Recognizing an exposed strand edge on a PH domain

The open edge of a beta sheet poses a mixed chemical problem. Its backbone offers hydrogen bonds to any strand that can lie in register with it, but the surrounding side chains are nonpolar in some places and charged in others, and a partner must accommodate both. Here the edge belonged to the PH domain of rat Rho GTPase-activating protein 20, and the partner was an 83-residue minibinder. All structures and effects described here came from comparing computed models, not from measurement.

Target sequence: LLIDGPVELKRGLQRQERHLFLFNDLFVSAKIKYNNNFKIKNKVKLADMWTASCVDEVGEGNTNALKSFVLGWPTVNFVATFSSPEQKDKWLSLLQRYIALE

Starting binder sequence: EFLEVYITVDKPSGDSVVFSIQIRDGKKVLMFVEAYFIKKKKKAKLKKIHFFAQSDASKEEKKKLKEIAKKYVKEFKKYLLKQ

Predicted structure:
């Protein structure tokens, strides 16, 4: 286990609170249940994943660009938002590193 | 070499429309774009647009991809106005 923690995953306007787990070659997203149980929602090989960072934002309103990046695998694109820019950078760095090793 | 463009339209509630574009070169995603519209009657307003690219993309590559995406967003706005 390289890192785990909470994230907001957004697809379109649909928002989901998840707990993520990153292993050397595997990514897991889970929903937190009562009694600290997890329900696995996605289990994905890093070889099938990709990331992308915000390079520009135009429009009104509050922006989460400093705390967000795009996380995807076949058929799915999520905007992942973390609690801080530091957590975002940590997750993005680890994902980019271990995806590249595949 | 041909780029593939995948388009998704989501209408989660009322007047909101989310227009998303994924530009690919084979399995590699070059850019993801999310455009947020409000559509009321014969008016459509682009509220926000986000551009996401690979961190290793060159400045010129990012500019090219953004122009492609903006073209699709503009055409989608025209489509919304005709409805």

At the outset, the binder's fourth strand paired with the target's backbone between S53 and V58. Its second and third strands reached the target's loop at G12 and L13 and the sheet face around W50, V70 and N77, while its helix approached target V55 and D56. Each trial altered the best design so far, called the parent.

Trial 1 combined F32Y and F52E, and predicted affinity fell. In the parent, binder F32 on the third strand lay against target V70 and N77, and binder F52 on the fourth covered target A52, S53, C54, V70 and V79. The variant could not be placed reliably. Burying a carboxylate on this largely nonpolar patch would be costly, although the added tyrosine hydroxyl may also have mattered.

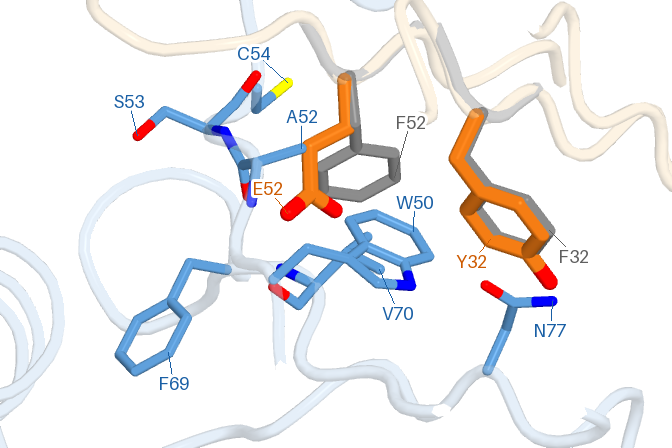
F32Y and F52E overlaid on the parent's pose near target A52, C54, V70 and N77, with old side chains gray, new ones orange and target residues blue. These views use one predicted model apiece and draw its polar contacts as dashes; some don't hold up in repeat predictions, and the text doesn't count them.

In trial 2, S16E with K62M was predicted to be neutral. On the binder's second strand, glutamate rested against target L13, which serine had only grazed. On the helix, methionine took over the lysine's contact with target V55. Exchanging one long, flexible chain for another may have altered little, and the parent was retained.

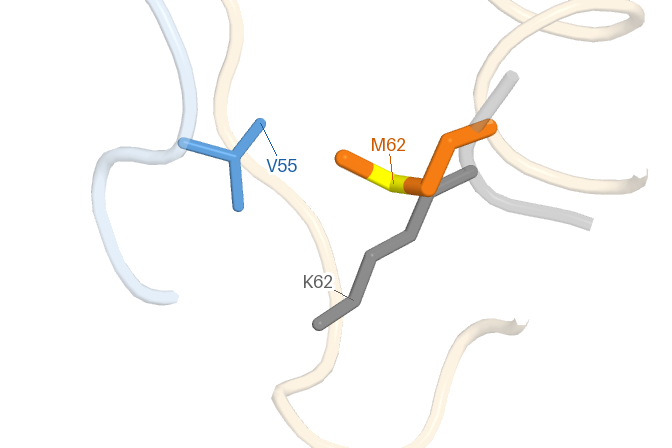
K62M beside target V55.

Trial 3 paired F51L with F52D, at a predicted loss. Binder F51 had formed backbone hydrogen bonds with target V55 and D56 and leaned on D56, next to the patch covered by binder F52. Again the model found no dependable pose. Leucine can make the same backbone bonds, so suspicion fell mainly on the short, charged aspartate, though the two changes were not separated.

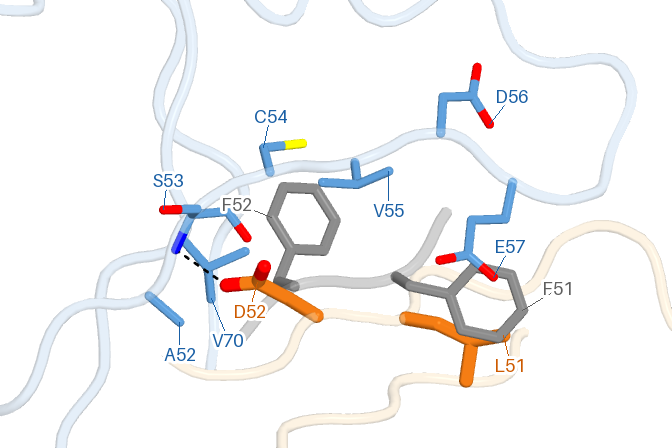
F51L and F52D along target A52 to E57, with V70 nearby.

F32M and F52H, in trial 4, were predicted to be deleterious. Both binder phenylalanines had touched target V70, and without them the binding geometry became uncertain. Methionine is nonpolar but flexible, and histidine is aromatic but smaller and more polar, so together they probably made a poorer cover for the sheet face.

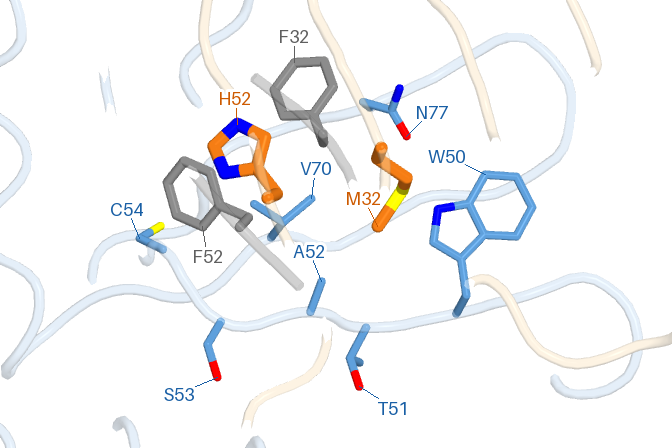
F32M and F52H near target W50, C54, V70 and N77.

Trial 5 introduced H50L and F52W, and predicted affinity rose sharply. Tryptophan kept every target contact of the phenylalanine and extended to S68 and F69. Leucine, on the same strand, stayed against target E57 and also reached T63. Binder K45 gained a salt bridge to target E60 and binder K48 settled against target E57, while binder I49 lost its packing on target V58 and binder Q54 its hydrogen bond to the backbone of target T51. The broader indole plausibly buried more of the patch, but leucine may have shared the credit. This variant became the parent.

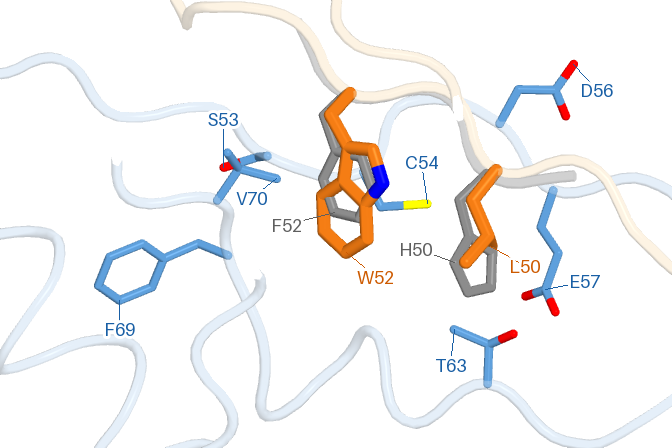
H50L and F52W among target C54, E57, T63, F69 and V70.

I49T, in trial 6, was predicted to be harmless, and was not adopted. This fourth-strand position held target V58 through a backbone hydrogen bond, which threonine preserved. Both residues are beta-branched and suit a strand, which may explain why the added polarity made little difference.

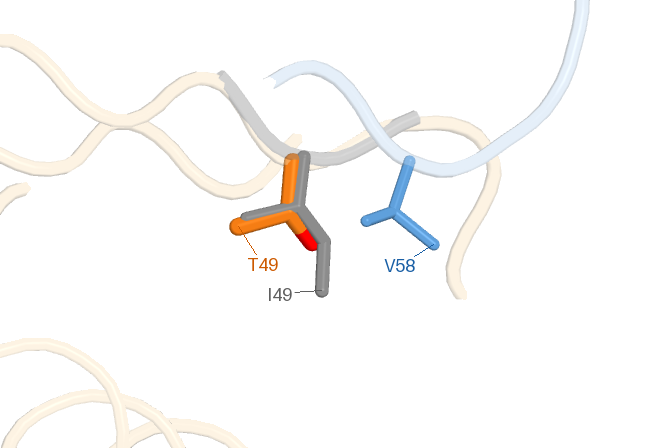
I49T beside target V58.

With F32L and A53S in trial 7, predicted affinity was lower. Leucine still touched target V70 and N77. Serine, on the pairing strand, kept the backbone bond to target S53 and added one to C54, but gave up alanine's packing on target V55. Nearby, binder F51 lost its backbone bond to V55, binder W52 left target S53, and binder K48 moved from target E57 toward G59 and E60. The pairing seemed to have shifted, with no way to assign the cost to one change.

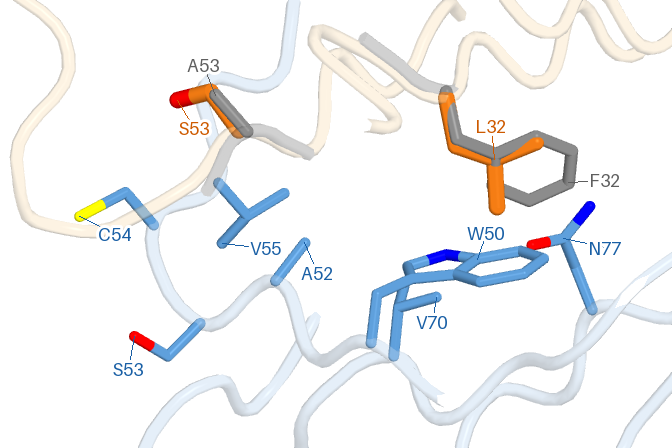
F32L and A53S near target S53, C54, V55, V70 and N77.

Trial 8 made the single change V18I, with a large predicted loss. Valine on the binder's second strand had fitted against target G12 and L13, whereas isoleucine made no lasting contact. Binder D10 also lost its hold on that loop, including a hydrogen bond to the L13 backbone, and binder Y36 lost its hydrogen bond to target K10. The fit was apparently close enough for one extra methylene to displace the loop from several partners.

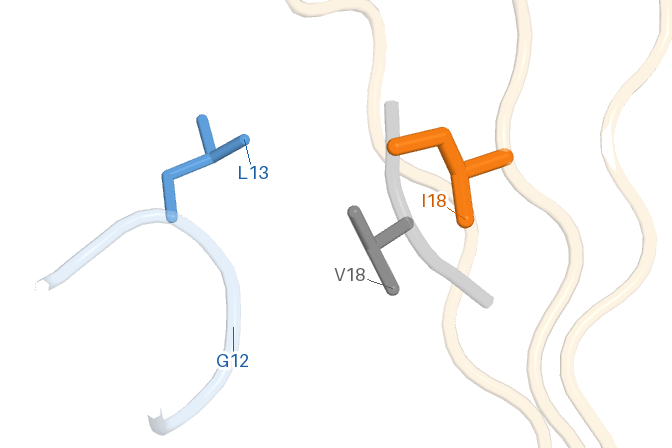
V18I beside target G12 and L13.

The combination of Y36R and I49T in trial 9 was predicted to be harmful. Tyrosine on the third strand had hydrogen-bonded to target K10 and lain against L13, but arginine only brushed L13. Binder D10 and P12 lost packing on the target loop and binder Q22 its hydrogen bond to target N77, although binder K48 gained a salt bridge to target E57. Threonine kept its backbone bond and had been neutral alone, so arginine was the likely cause, perhaps because it brought positive charge near a lysine.

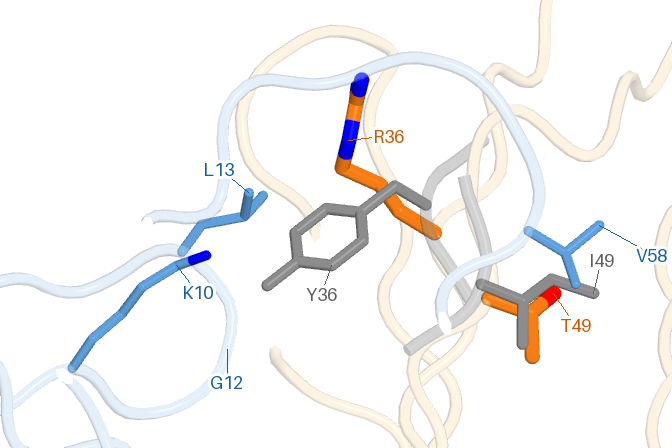
Y36R and I49T with target K10, G12, L13 and V58.

In trial 10, E34D and K48D lowered predicted affinity steeply. Binder E34, on the third strand, had been in marginal contact with target V79, while binder K48, on the fourth, had lain against target E57 and hydrogen-bonded to T63. No trustworthy pose emerged for the variant. Reversing a charge near the target's acidic D56, E57 and E60 probably caused repulsion, though shortening residue 34 may have contributed.

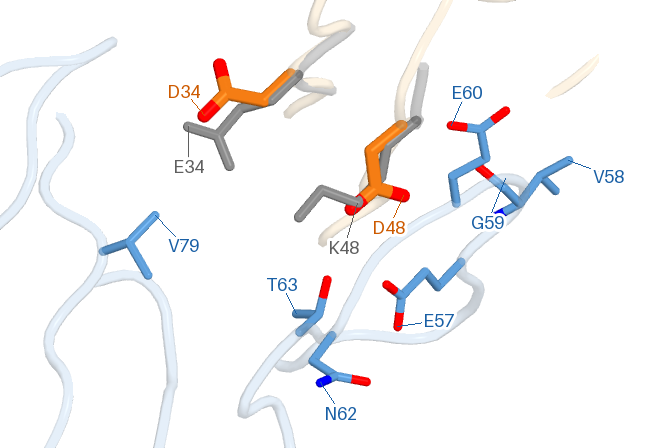
E34D and K48D overlaid on the parent's pose near target E57, E60, T63 and V79.

K62I gave a predicted gain in trial 11 and was carried forward. This helix position touched target V55 both before and after, so the contacts alone did not explain the result. A compact, branched hydrocarbon may fit against valine better than a flexible chain does, which would agree with methionine's lack of effect alongside S16E.

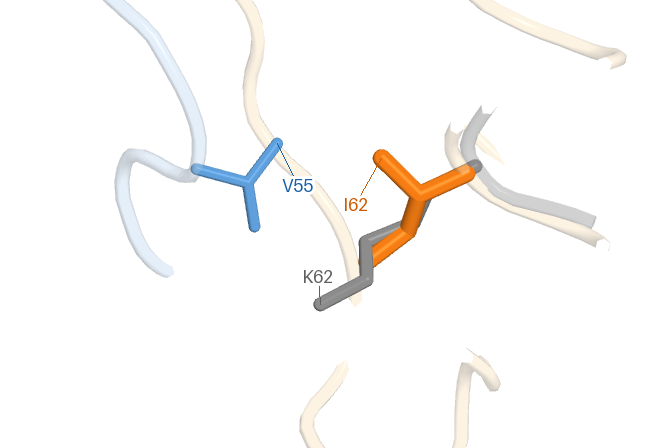
K62I beside target V55.

Trial 12 tested F32L alone, and predicted affinity fell. Leucine kept the contacts with target V70 and N77, and binder Y36 gained packing on target L13. However, binder Q22 lost its hydrogen bond to N77, and binder D10 detached from target G12 and L13. The flat phenyl ring may have set a spacing between the proteins on which these other contacts depended.

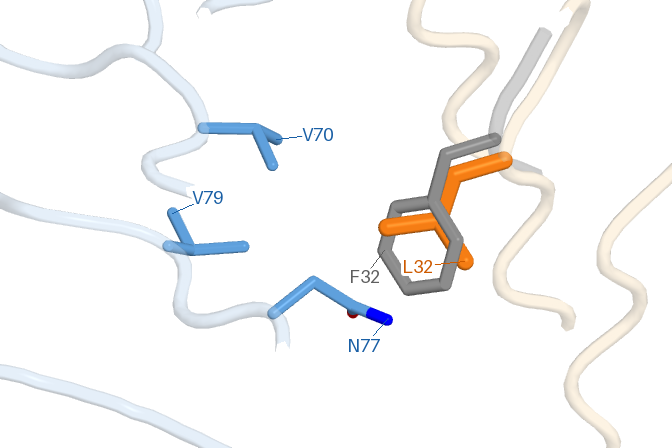
F32L near target V70, N77 and V79.

For V29F with W52A, in trial 13, predicted affinity was far lower. Of the broad patch under the tryptophan, alanine reached only target V70. Phenylalanine on the third strand kept valine's contact with target W50 and added target A52, and binder E34 and Y36 made new contacts with the G12 and L13 loop. Against this, binder D10 and Q22 lost their hydrogen bonds, and binder K48 came close to the like charge of target K10. Removing the indole probably dominated, and added bulk elsewhere did not compensate.

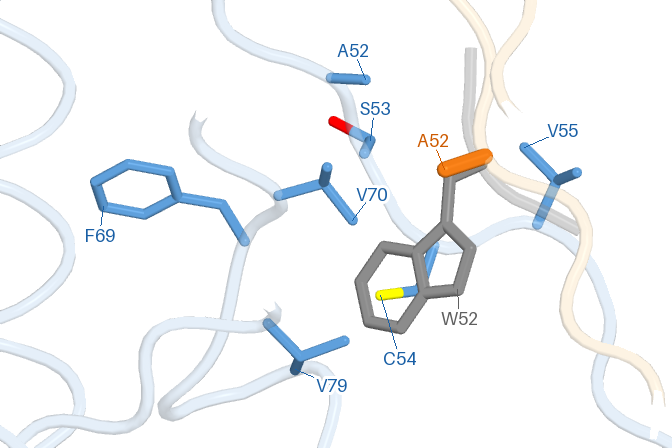
W52A facing target A52, C54, F69, V70 and V79.

Trial 14 brought together P12D and V73T, which were predicted to be beneficial and entered the parent. Aspartate in the binder's loop lay against target L13 as proline had, and helix position 73 had no stable target contact with either residue. The contacts left the gain unexplained. Greater loop freedom or a favorable charge near target K10 and R11 was possible, as was an indirect effect of threonine.

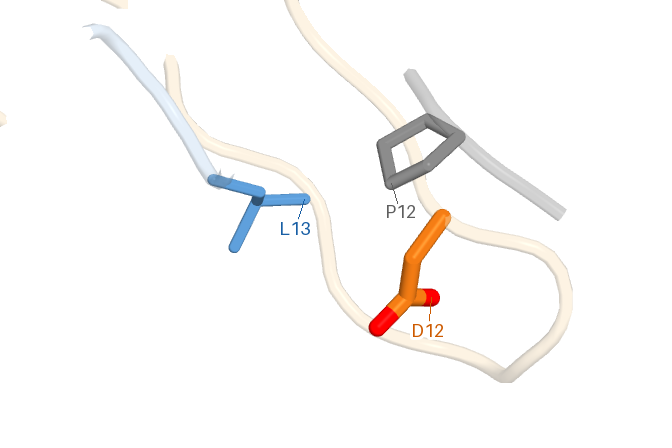
P12D beside target L13.

F32L with L65M, in trial 15, produced a predicted loss. Leucine retained target V70 but no longer reached N77, and binder W52 lost contact with target A52. Helix position 65 made no steady target contact before or after. Since F32L had been unfavorable alone, loss of the ring was the simplest explanation.

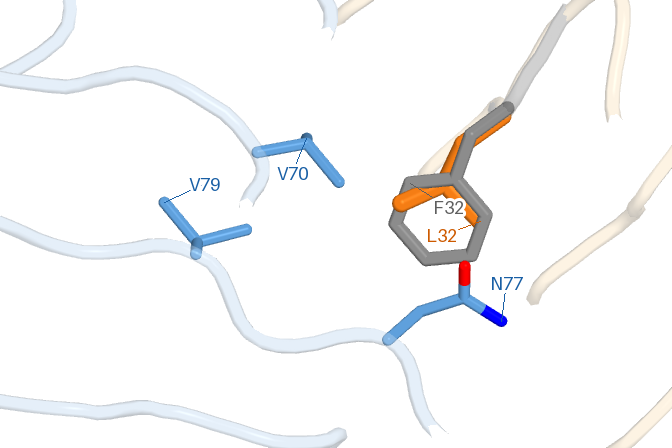
F32L with target V70, N77 and V79.

Trial 16 combined V29P and Q54A, and predicted affinity was essentially unchanged. Both binder positions, one on the third strand and one in the loop after the fourth, continued to touch target W50. Binder F32 gained contact with W50, while binder K48 lost a salt bridge to target E57. Modest nonpolar contact seemed sufficient at this margin, and the parent was kept.

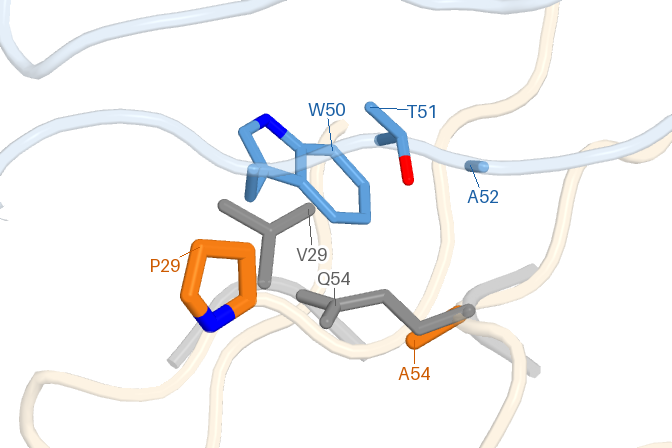
V29P and Q54A near target W50, T51 and A52.

The best design was therefore that of trial 14, which carried P12D, H50L, F52W, K62I and V73T. Its interface was modelled with confidence, and its predicted affinity was much higher than that of the starting binder.

Final binder sequence: EFLEVYITVDKDSGDSVVFSIQIRDGKKVLMFVEAYFIKKKKKAKLKKILFWAQSDASKEEIKKLKEIAKKYTKEFKKYLLKQ

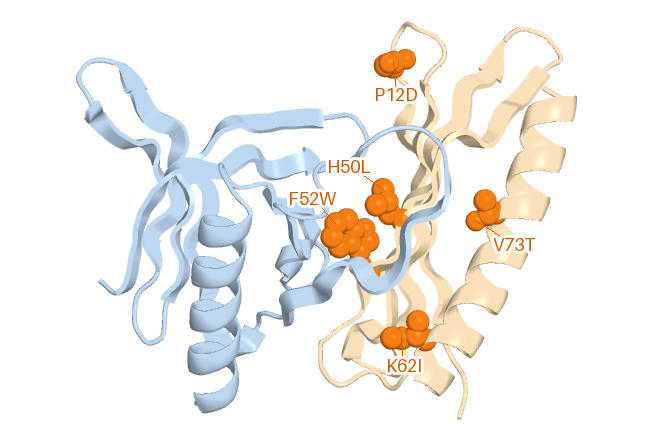
The final complex, with the target pale blue, the binder pale orange and side chains that differ from the start as orange spheres.

The predictions favored a binder that paired its backbone with the target edge from S53 to E60 and covered the adjoining face with aromatic side chains. Binder position 52 did best with tryptophan over target C54, F69, V70 and V79, in company with leucine at binder position 50, and every variant with an acidic, small or more polar residue at 52 fared worse. Binder position 32 favored phenylalanine over leucine against target V70 and N77, and position 62 favored isoleucine against target V55.

Around this core, the models favored valine at binder position 18 against the target's G12 and L13 loop, supported by binder D10 and D12, and tyrosine at binder position 36 beside target K10. Binder lysines 45, 48 and 66 complemented target E60, E57 and D56, while binder positions 16, 29, 49 and 54 tolerated the substitutions tried. The features to avoid, as far as the predictions showed, were charge on the nonpolar patch, extra bulk at binder position 18, and like charges facing either target K10 or the acidic stretch.